# A minibinder for a Bacteroidales deaminase-reductase domain protein

The target is a bacterial bifunctional deaminase-reductase C-terminal domain-containing protein from Bacteroidales.

Target sequence: MTAMAKVRLLAVLTMDGCPAETTGLSGRWLGSDQYGIGALKEAATCVLTEDTSLTLLSNRTEQTDDSLNYLIEATEKTAGIINGMIRMRLVDEIILYMVPVIAGNGSRLFQSSLPESEWTCTESKRWKDNIIRITYGRKTPRQPVVVFKK

Starting binder sequence: SSEIEKLKKELDKAIRKLEKIGYNIKPNLVDGWVKAMRYAIREKNKLKDTKDPKAVKEVIKEVKRLYKELKEQQSN

The two are predicted to dock like this:
């Protein structure tokens, strides 16, 4: 474990990037605890919500001796703050569960205004019922937030 | 003092409003929003242990100005 607090995004998405909870087909996979989602939630030191302070998250890297594990789940309520967190480079790890569904006319979790970034696959697993988990770590080290004048 | 505590709470509320603009923000405003947030966080951190109400008031004013500017541009 590193000496830094880690912010993890848990996202259960369709093949076309929509939160699975927003589709009519999601119940087949989301009603089962066999994929380790419960364990990820139990491992979290702090569960983040749409009411979370971005100031708190930005400052977590200045905490010495900090093994805090922050988790935010992608839902309709949290999608907004998640995109804000990504724009501020506050997400360290993304745990993607891809369900084998194309939503079509769903709302994508990742907004088109997100900055380009590269991530490293650190783990993947496929289950017999065609759900896939891919864990991505941020390739570029997180930088402190810096204010630039014009 | 109770004045500086009130001002620090007012600063937190102003920053919270600024944060929320970034939840769904037009592509051309993203850089401006990130700069505004970085300013707000840095200035709040400088004020952590301050006993100077004027310093807190100045940051509140600038955060509110940045919020108003972004909100107006987001609405267009």
């Amino acid at each position: 474990m590193t000496a830094m607090a880690k912010v993890r995004l848990l996202a259960v998405l369709t093949m076309d990037g929509c939160p699975a909870e927003t589709t009519g087909l999601s119940g087949r996979w989301l009603g089962s605890d066999q994929y380790g989602i419960g364990a990820l939630k139990e491992a979290a030191t702090c569960v983040l919500t749409e009411d979370t302070s971005l100031t708190l998250l930005s400052n977590r890297t200045e905490q010495t001796d900090d093994s805090l594990n922050y988790l935010i789940e992608a839902t309709e309520k949290t999608a907004g703050i998640i995109n804000g967190m990504i724009r501020m480079r506050l997400v360290d790890e993304i745990i993607l569960y891809m369900v084998p569904v194309i939503a079509g006319n769903g709302s994508r979790l990742f907004q088109s205004s997100l900055p380009e970034s590269e991530w490293t696959c650190t783990e993947s697993k496929r289950w017999k019922d065609n759900i896939i988990r891919i864990t991505y770590g941020r390739k570029t080290p997180r930088q402190p937030v810096v204010v630039f004048k014009k | 003092s109770s004045e500086i505590e009130k001002l620090k709470k007012e600063l937190d509320k102003a920053i919270r409003k600024l944060e929320k603009i970034g939840y769904n923000i037009k592509p051309n405003l993203v850089d401006g929003w990130v700069k505004a947030m970085r300013y707000a966080i840095r200035e709040k951190n400088k004020l952590k242990d301050t006993k100077d109400p004027k310093a807190v008031k100045e940051v509140i004013k600038e955060v509110k100005r940045l919020y108003k500017e972004l909100k107006e541009q987001q609405s267009n």

All structures here are computed models of binder and target together, and every outcome is a prediction drawn from them, not a measurement.

Step 1. The binder receives leucine in place of Ile25, a loop residue resting against the target's Arg87, and serine in place of Ala40, which has no lasting target contact. Predicted affinity rises, and this becomes the running best. Leu25 still meets Arg87, and its backbone now hydrogen-bonds to the target's Ser113, while Ser40 stays out of contact. The new bond may explain the gain, though neither mutation is tested alone.

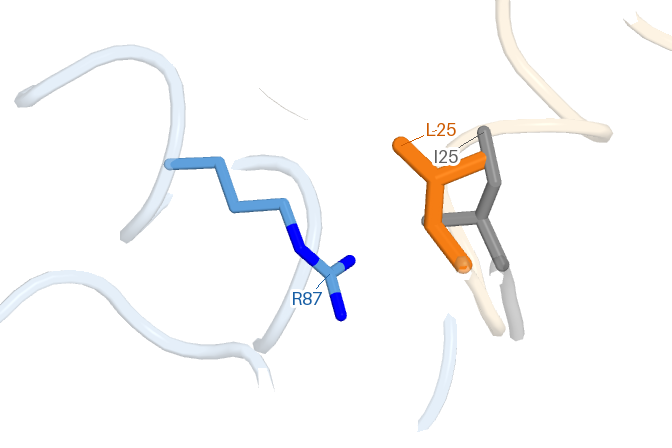
Leucine in place of Ile25 beside Arg87, with the old side chain gray, the new one orange and the target blue. The close-ups each come from a single predicted structure, whose polar contacts are dashed; the text goes by what most predictions agree on, which may be fewer bonds.

Step 2. The binder's first helix takes lysine in place of Arg16, glutamate in place of Lys20 and glutamate in place of Tyr23. Arg16 lies against the target's Asp51 and hydrogen-bonds to the backbone of Glu50 and Thr52. Lys20 has no regular partner, while Tyr23 covers the target's Gly80 and Ile81 and bonds through its backbone to Gln111. The variant is predicted to bind far worse, and the model cannot place it reliably. Losing the ring and adding acids near an acidic target loop could both hurt.

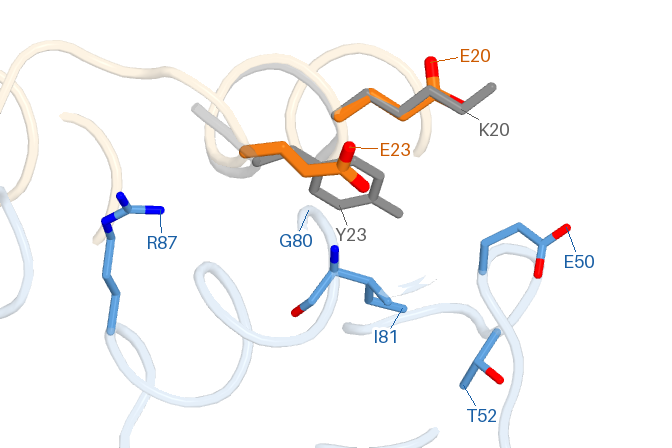
Glutamate in place of Tyr23 and Lys20, overlaid on the earlier pose, with the target's Glu50, Thr52, Gly80, Ile81 and Arg87.

Step 3. Next come isoleucine in place of Glu19 and lysine in place of Tyr23. Glu19 hydrogen-bonds to the target's Ser53 and Thr55 and to the backbone of Leu54 and Thr55; Tyr23 covers Gly80 and Ile81. Predicted affinity falls sharply, and no dependable binding arrangement emerges. Isoleucine's side chain cannot hydrogen-bond and lysine lacks a flat ring, so either mutation could be responsible.

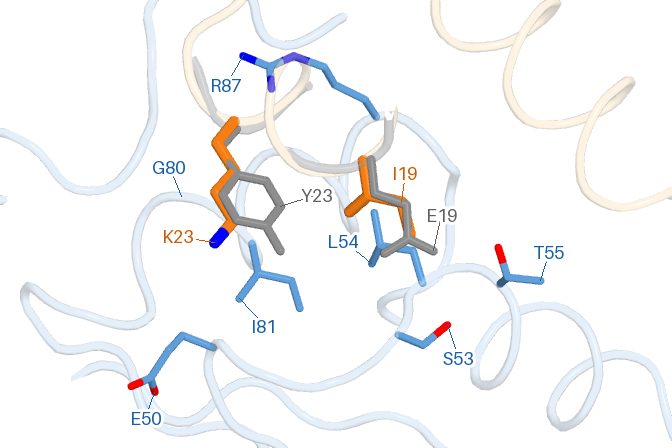
Lysine in place of Tyr23 and isoleucine in place of Glu19, overlaid on the earlier pose, near the target's Ser53 to Thr55, Gly80 and Ile81.

Step 4. This variant has lysine in place of Arg16, isoleucine in place of Leu25 and glutamate in place of Lys46. Arg16 engages the target's Glu50 to Thr52, Leu25 meets Arg87 and Ser113, and Lys46 makes no consistent contact. The design is far inferior by the score, and its position on the target is uncertain. The starting binder already had Ile25, so suspicion falls more on the loss of arginine's broad hydrogen-bonding group or on the charge reversal at 46.

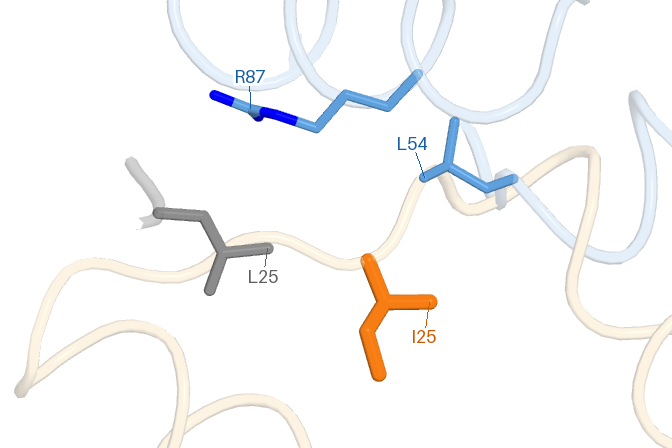
Isoleucine in place of Leu25, overlaid on the earlier pose, with the target's Leu54 and Arg87.

Step 5. The only mutation is glutamine in place of Glu19, the binder residue bonded to the target's Ser53, Leu54 and Thr55. The result is expected to be a stronger binder and becomes the running best. Gln19 lies against Leu54 and hydrogen-bonds to the backbone of Thr52 and Leu54. An amide can both donate and accept hydrogen bonds, and shedding a negative charge probably helps near the target's Glu50 and Asp51. Elsewhere, the binder's Tyr23 gains a bond to the Glu50 backbone and Lys44 meets Thr55, while Arg16 loses its bonds to Glu50 and Thr52 and Trp33 leaves Leu54.

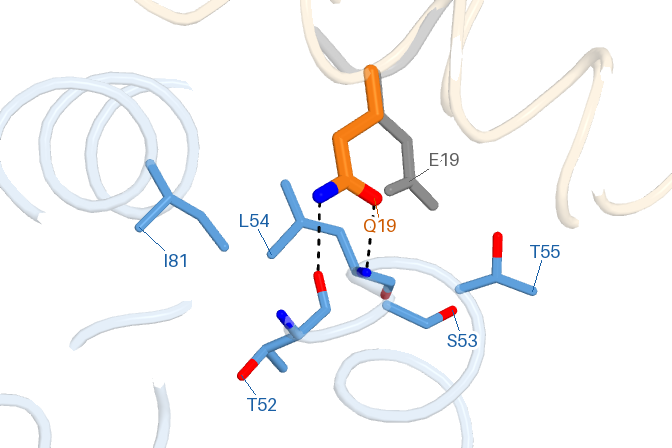
Glutamine in place of Glu19, with the target's Thr52 to Thr55 and Ile81.

Step 6. The binder loop takes tyrosine in place of Leu25, whose steady contact is now its backbone bond to the target's Ser113. Predicted affinity drops steeply. Tyr25 only grazes Arg87, Gln111 and Ser113, and the bond is gone, although the binder's Asn24 gains one to Gln111. The ring is probably too bulky for a place that accommodates leucine or isoleucine.

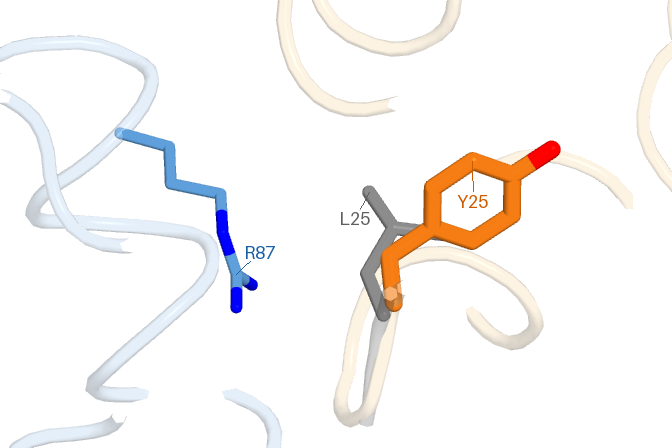
Tyrosine in place of Leu25, next to the target's Arg87.

Step 7. Proline in place of Ile15 comes with histidine in place of Leu25 and glutamate in place of Val30. The old residues respectively brush the target's Thr55, bond to Ser113 and rest on Arg87. This design is predicted to bind much worse. Pro15 meets Thr55, His25 meets Arg87 and Glu30 shifts to Pro115, while the binder's Pro27 and Lys44 lose their contacts. Proline may distort the first helix, and polar residues may suit the other two sites poorly.

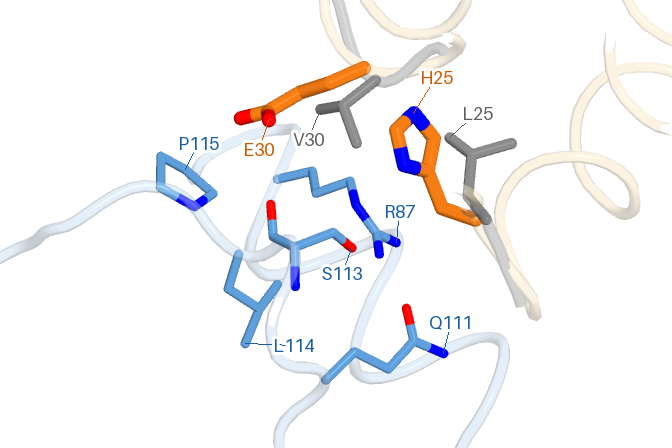
Histidine in place of Leu25 and glutamate in place of Val30, with the target's Arg87, Gln111 and Ser113 to Pro115.

Step 8. The binder gets threonine in place of Tyr23, which covers the target's Gly80 and Ile81 and hydrogen-bonds to Gln111 and the Glu50 backbone. By the score, it is far inferior. Thr23 keeps Gly80 and the backbone bond to Gln111 but loses Ile81 and Glu50. This lone mutation suggests that tyrosine's reach matters, with the ring covering the surface and the hydroxyl extending to a backbone partner.

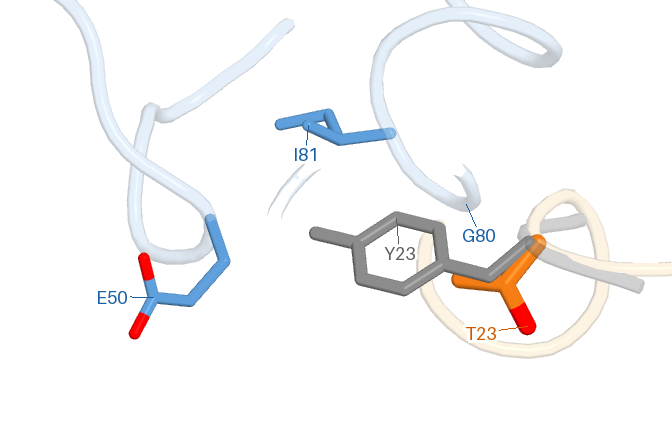
Threonine in place of Tyr23, with the target's Glu50, Gly80 and Ile81.

Step 9. The mutations are asparagine in place of Tyr23 and leucine in place of Trp33. Tyr23 spans the target's Glu50, Gly80 and Ile81, and Trp33 lies across Gly84, Arg87 and Met88. A much weaker binder is expected, and the model finds no convincing placement. Both smaller residues probably leave gaps, since a glycine on a helix exposes a flat patch well suited to a ring.

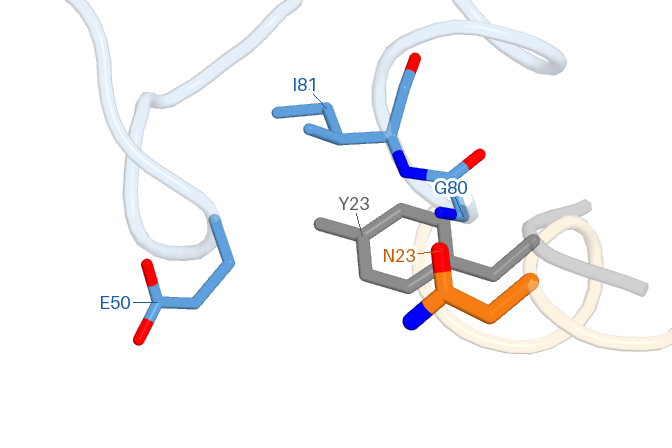
Asparagine in place of Tyr23, overlaid on the earlier pose, with the target's Glu50, Gly80 and Ile81.

Step 10. The binder's second helix takes histidine in place of Pro27, which touches the target's Ser113, and tryptophan in place of both Val30 and Val34, which touch Arg87. Predicted affinity falls a long way. His27 bonds to the Ser113 backbone, Trp30 reaches Pro115, and Trp34 meets Met88 and Arg89. The binder's Leu25 gains a backbone bond to Arg87, but Lys44 leaves Thr55. The new contacts do not explain the decline, though the added bulk may disturb the helix's seating.

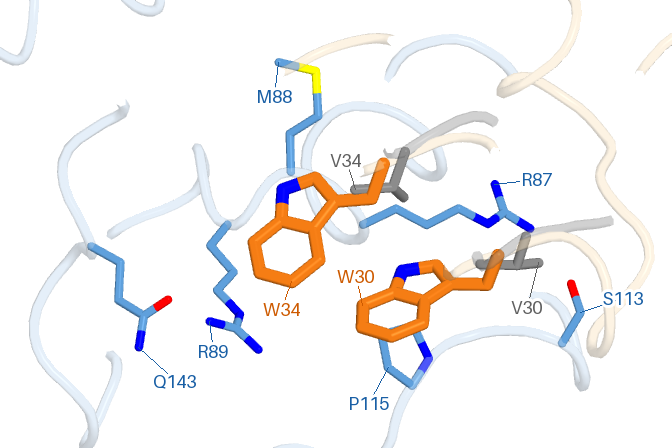
Tryptophan in place of Val30 and Val34, near the target's Arg87 to Arg89, Ser113 and Pro115.

Step 11. The binder carries lysine in place of Gly32, which has no persistent target contact. Predicted affinity is essentially unchanged, and the running best stays. Lys32 finds no partner either, probably because it faces away from the interface.

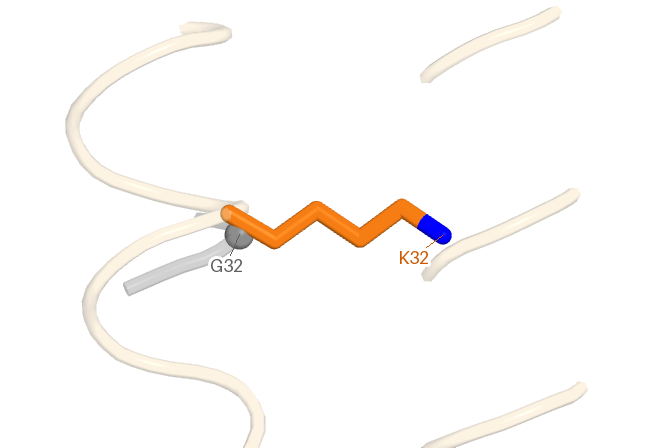
Lysine in place of Gly32, with no target residue near enough to draw.

Step 12. This step combines glutamate in place of Gln19, glutamate in place of Tyr23 and asparagine in place of Arg38. Gln19 bonds to the target's Thr52 and Leu54, and Tyr23 covers Gly80 and Ile81. Arg38 bonds to the Met88 backbone, close to the like-charged Arg89. The variant is predicted to bind far worse and has no trustworthy pose. It reverses step 5, removes the ring and shortens residue 38, so several causes are plausible.

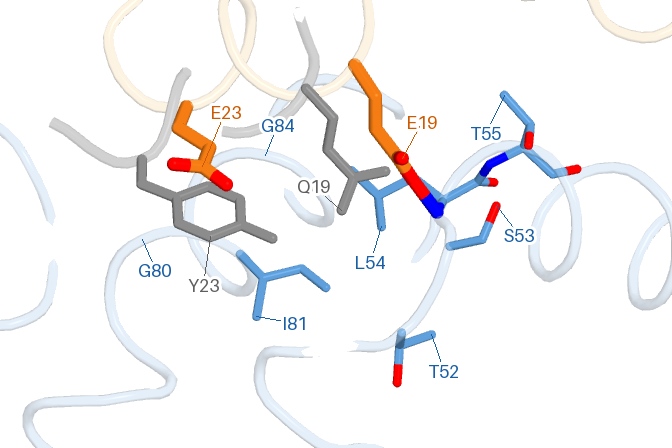
Glutamate in place of Tyr23 and Gln19, with the target's Thr52 to Thr55, Gly80, Ile81 and Gly84.

Step 13. The binder takes asparagine in place of Lys26, which has no steady partner, and serine in place of Lys44, which leans on the target's Thr55. The score is about level, so neither is kept. Asn26 stays out of contact and Ser44 only skims Thr55, suggesting that this contact contributes little.

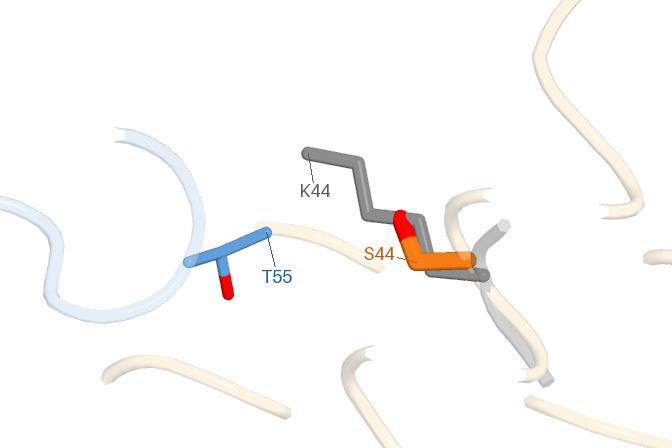
Serine in place of Lys44, beside the target's Thr55.

Step 14. The binder's third helix receives glutamate in place of Lys61, which makes no lasting contact with the target. Predicted affinity holds steady, and the running best is retained. Glu61 also has no partner, so charge here seems to matter little.

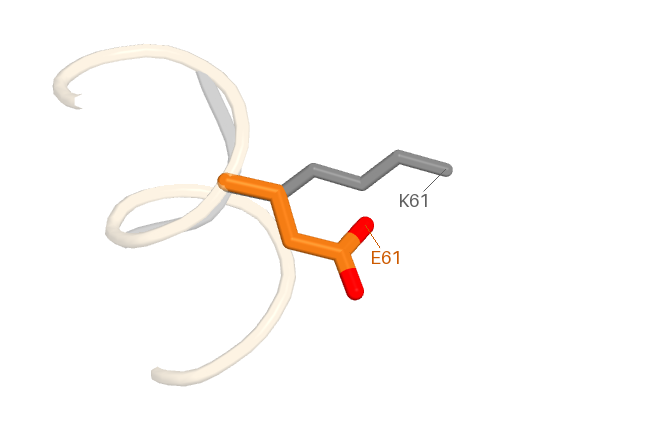
Glutamate in place of Lys61, with no target residue close enough to show.

Step 15. The mutations are isoleucine in place of Leu25, alanine in place of Val30 and asparagine in place of Ser75. Leu25 bonds to the target's Ser113, Val30 rests on Arg87, and Ser75 has no regular contact. The design is superior by the score and becomes the running best. Ile25 lies against Arg87, Ala30 lightly touches Arg87 and Ser113, and Asn75 stays clear. The binder's Trp33 regains the target's Leu54, perhaps because a smaller residue 30 lets the helix settle, though no mutation is isolated. The Ser113 bond from step 1 appears dispensable.

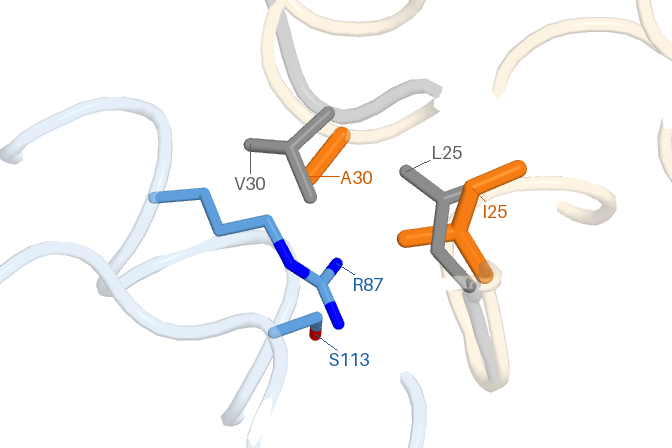
Isoleucine in place of Leu25 and alanine in place of Val30, with the target's Arg87 and Ser113.

Step 16. The binder gets tryptophan in place of Tyr23, tyrosine in place of Ala30 and tyrosine in place of Trp33. Tyr23 engages the target's Glu50, Gly80, Ile81 and Gln111, Ala30 brushes Arg87 and Ser113, and Trp33 spans Leu54, Gly84, Arg87 and Met88. A far weaker binder is expected, with no reliable placement. The swapped rings may fit their patches poorly, or Tyr30 may crowd the interface.

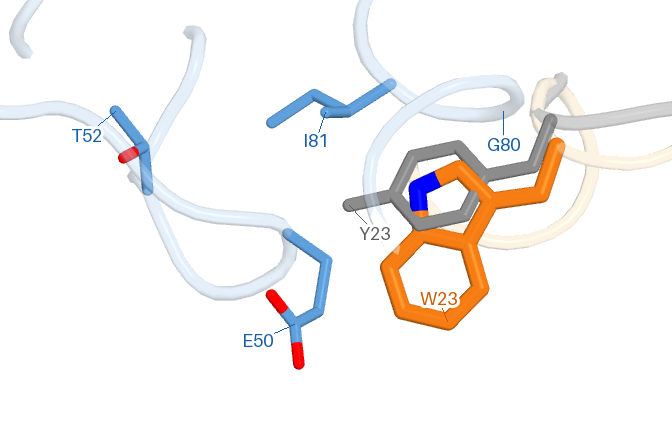
Tryptophan in place of Tyr23, overlaid on the earlier pose, with the target's Glu50, Thr52, Gly80 and Ile81.

Step 17. The single mutation is valine in place of Arg38, the binder residue that hydrogen-bonds to the target's Met88 backbone. Predicted affinity plunges, and the model no longer settles on a complex. Valine's side chain cannot make that bond and is less favorable in a helix, and either effect could contribute.

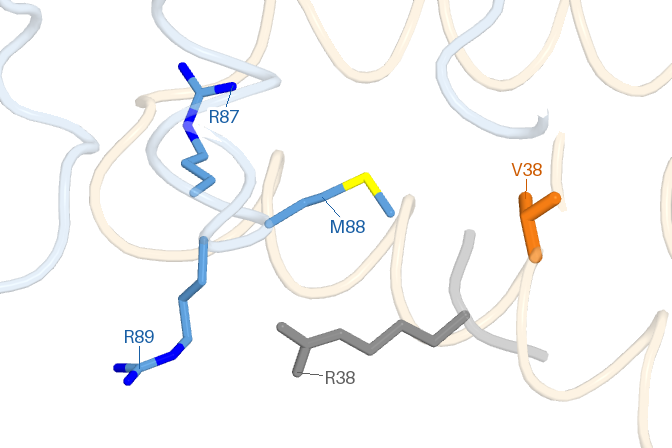
Valine in place of Arg38, overlaid on the earlier pose, with the target's Arg87, Met88 and Arg89.

Step 18. The binder takes lysine in place of Gln19, which bonds to the backbone of the target's Thr52 and Leu54, and alanine in place of Lys44, which touches Thr55. It is predicted to bind much worse, and its pose is uncertain. Since shortening residue 44 is tolerated in step 13, Lys19 is the likelier cause: it can donate hydrogen bonds but cannot accept them as glutamine does.

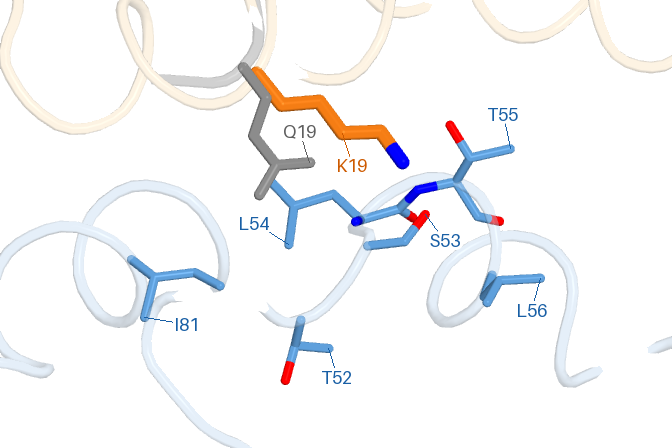
Lysine in place of Gln19, overlaid on the earlier pose, with the target's Thr52 to Leu56 and Ile81.

The best design overall comes from step 15. It carries Gln19, Ala30, Ser40 and Asn75, with residue 25 back to isoleucine. Its interface is modeled with confidence, and it is predicted to bind far better than the starting binder.

Final binder sequence: SSEIEKLKKELDKAIRKLQKIGYNIKPNLADGWVKAMRYSIREKNKLKDTKDPKAVKEVIKEVKRLYKELKEQQNN

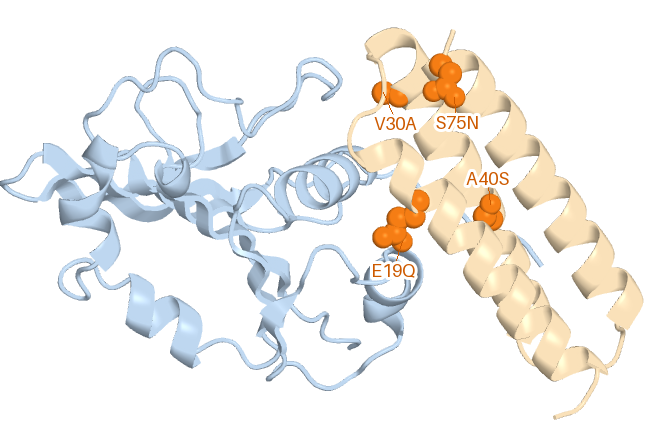
The whole final complex, with the target pale blue, the binder pale orange and side chains that differ from the start as orange spheres.

For this target, the predictions favor a binder that covers the helical surface around Leu54, Gly80, Ile81, Gly84, Arg87 and Met88 and hydrogen-bonds to the backbone at its edges. Single mutations support tyrosine at binder position 23, a neutral amide at 19, arginine at 38 and an aliphatic residue over a bulky ring at 25. Trp33 at the center and Arg16 by the target's Asp51 also look worth keeping, although they are only changed in combination. The binder's Val34, Met37 and Ile41 add nonpolar packing, and Asn45 bonds to the target's Asn59.

The predictions favor keeping binder position 30 small, and they lean against charge at 19 or 23, large rings at 30 and 34, and proline within the first helix, mostly on evidence from combined mutations. Positions 26, 32, 44 and 61 tolerate the changes tried, with little predicted effect.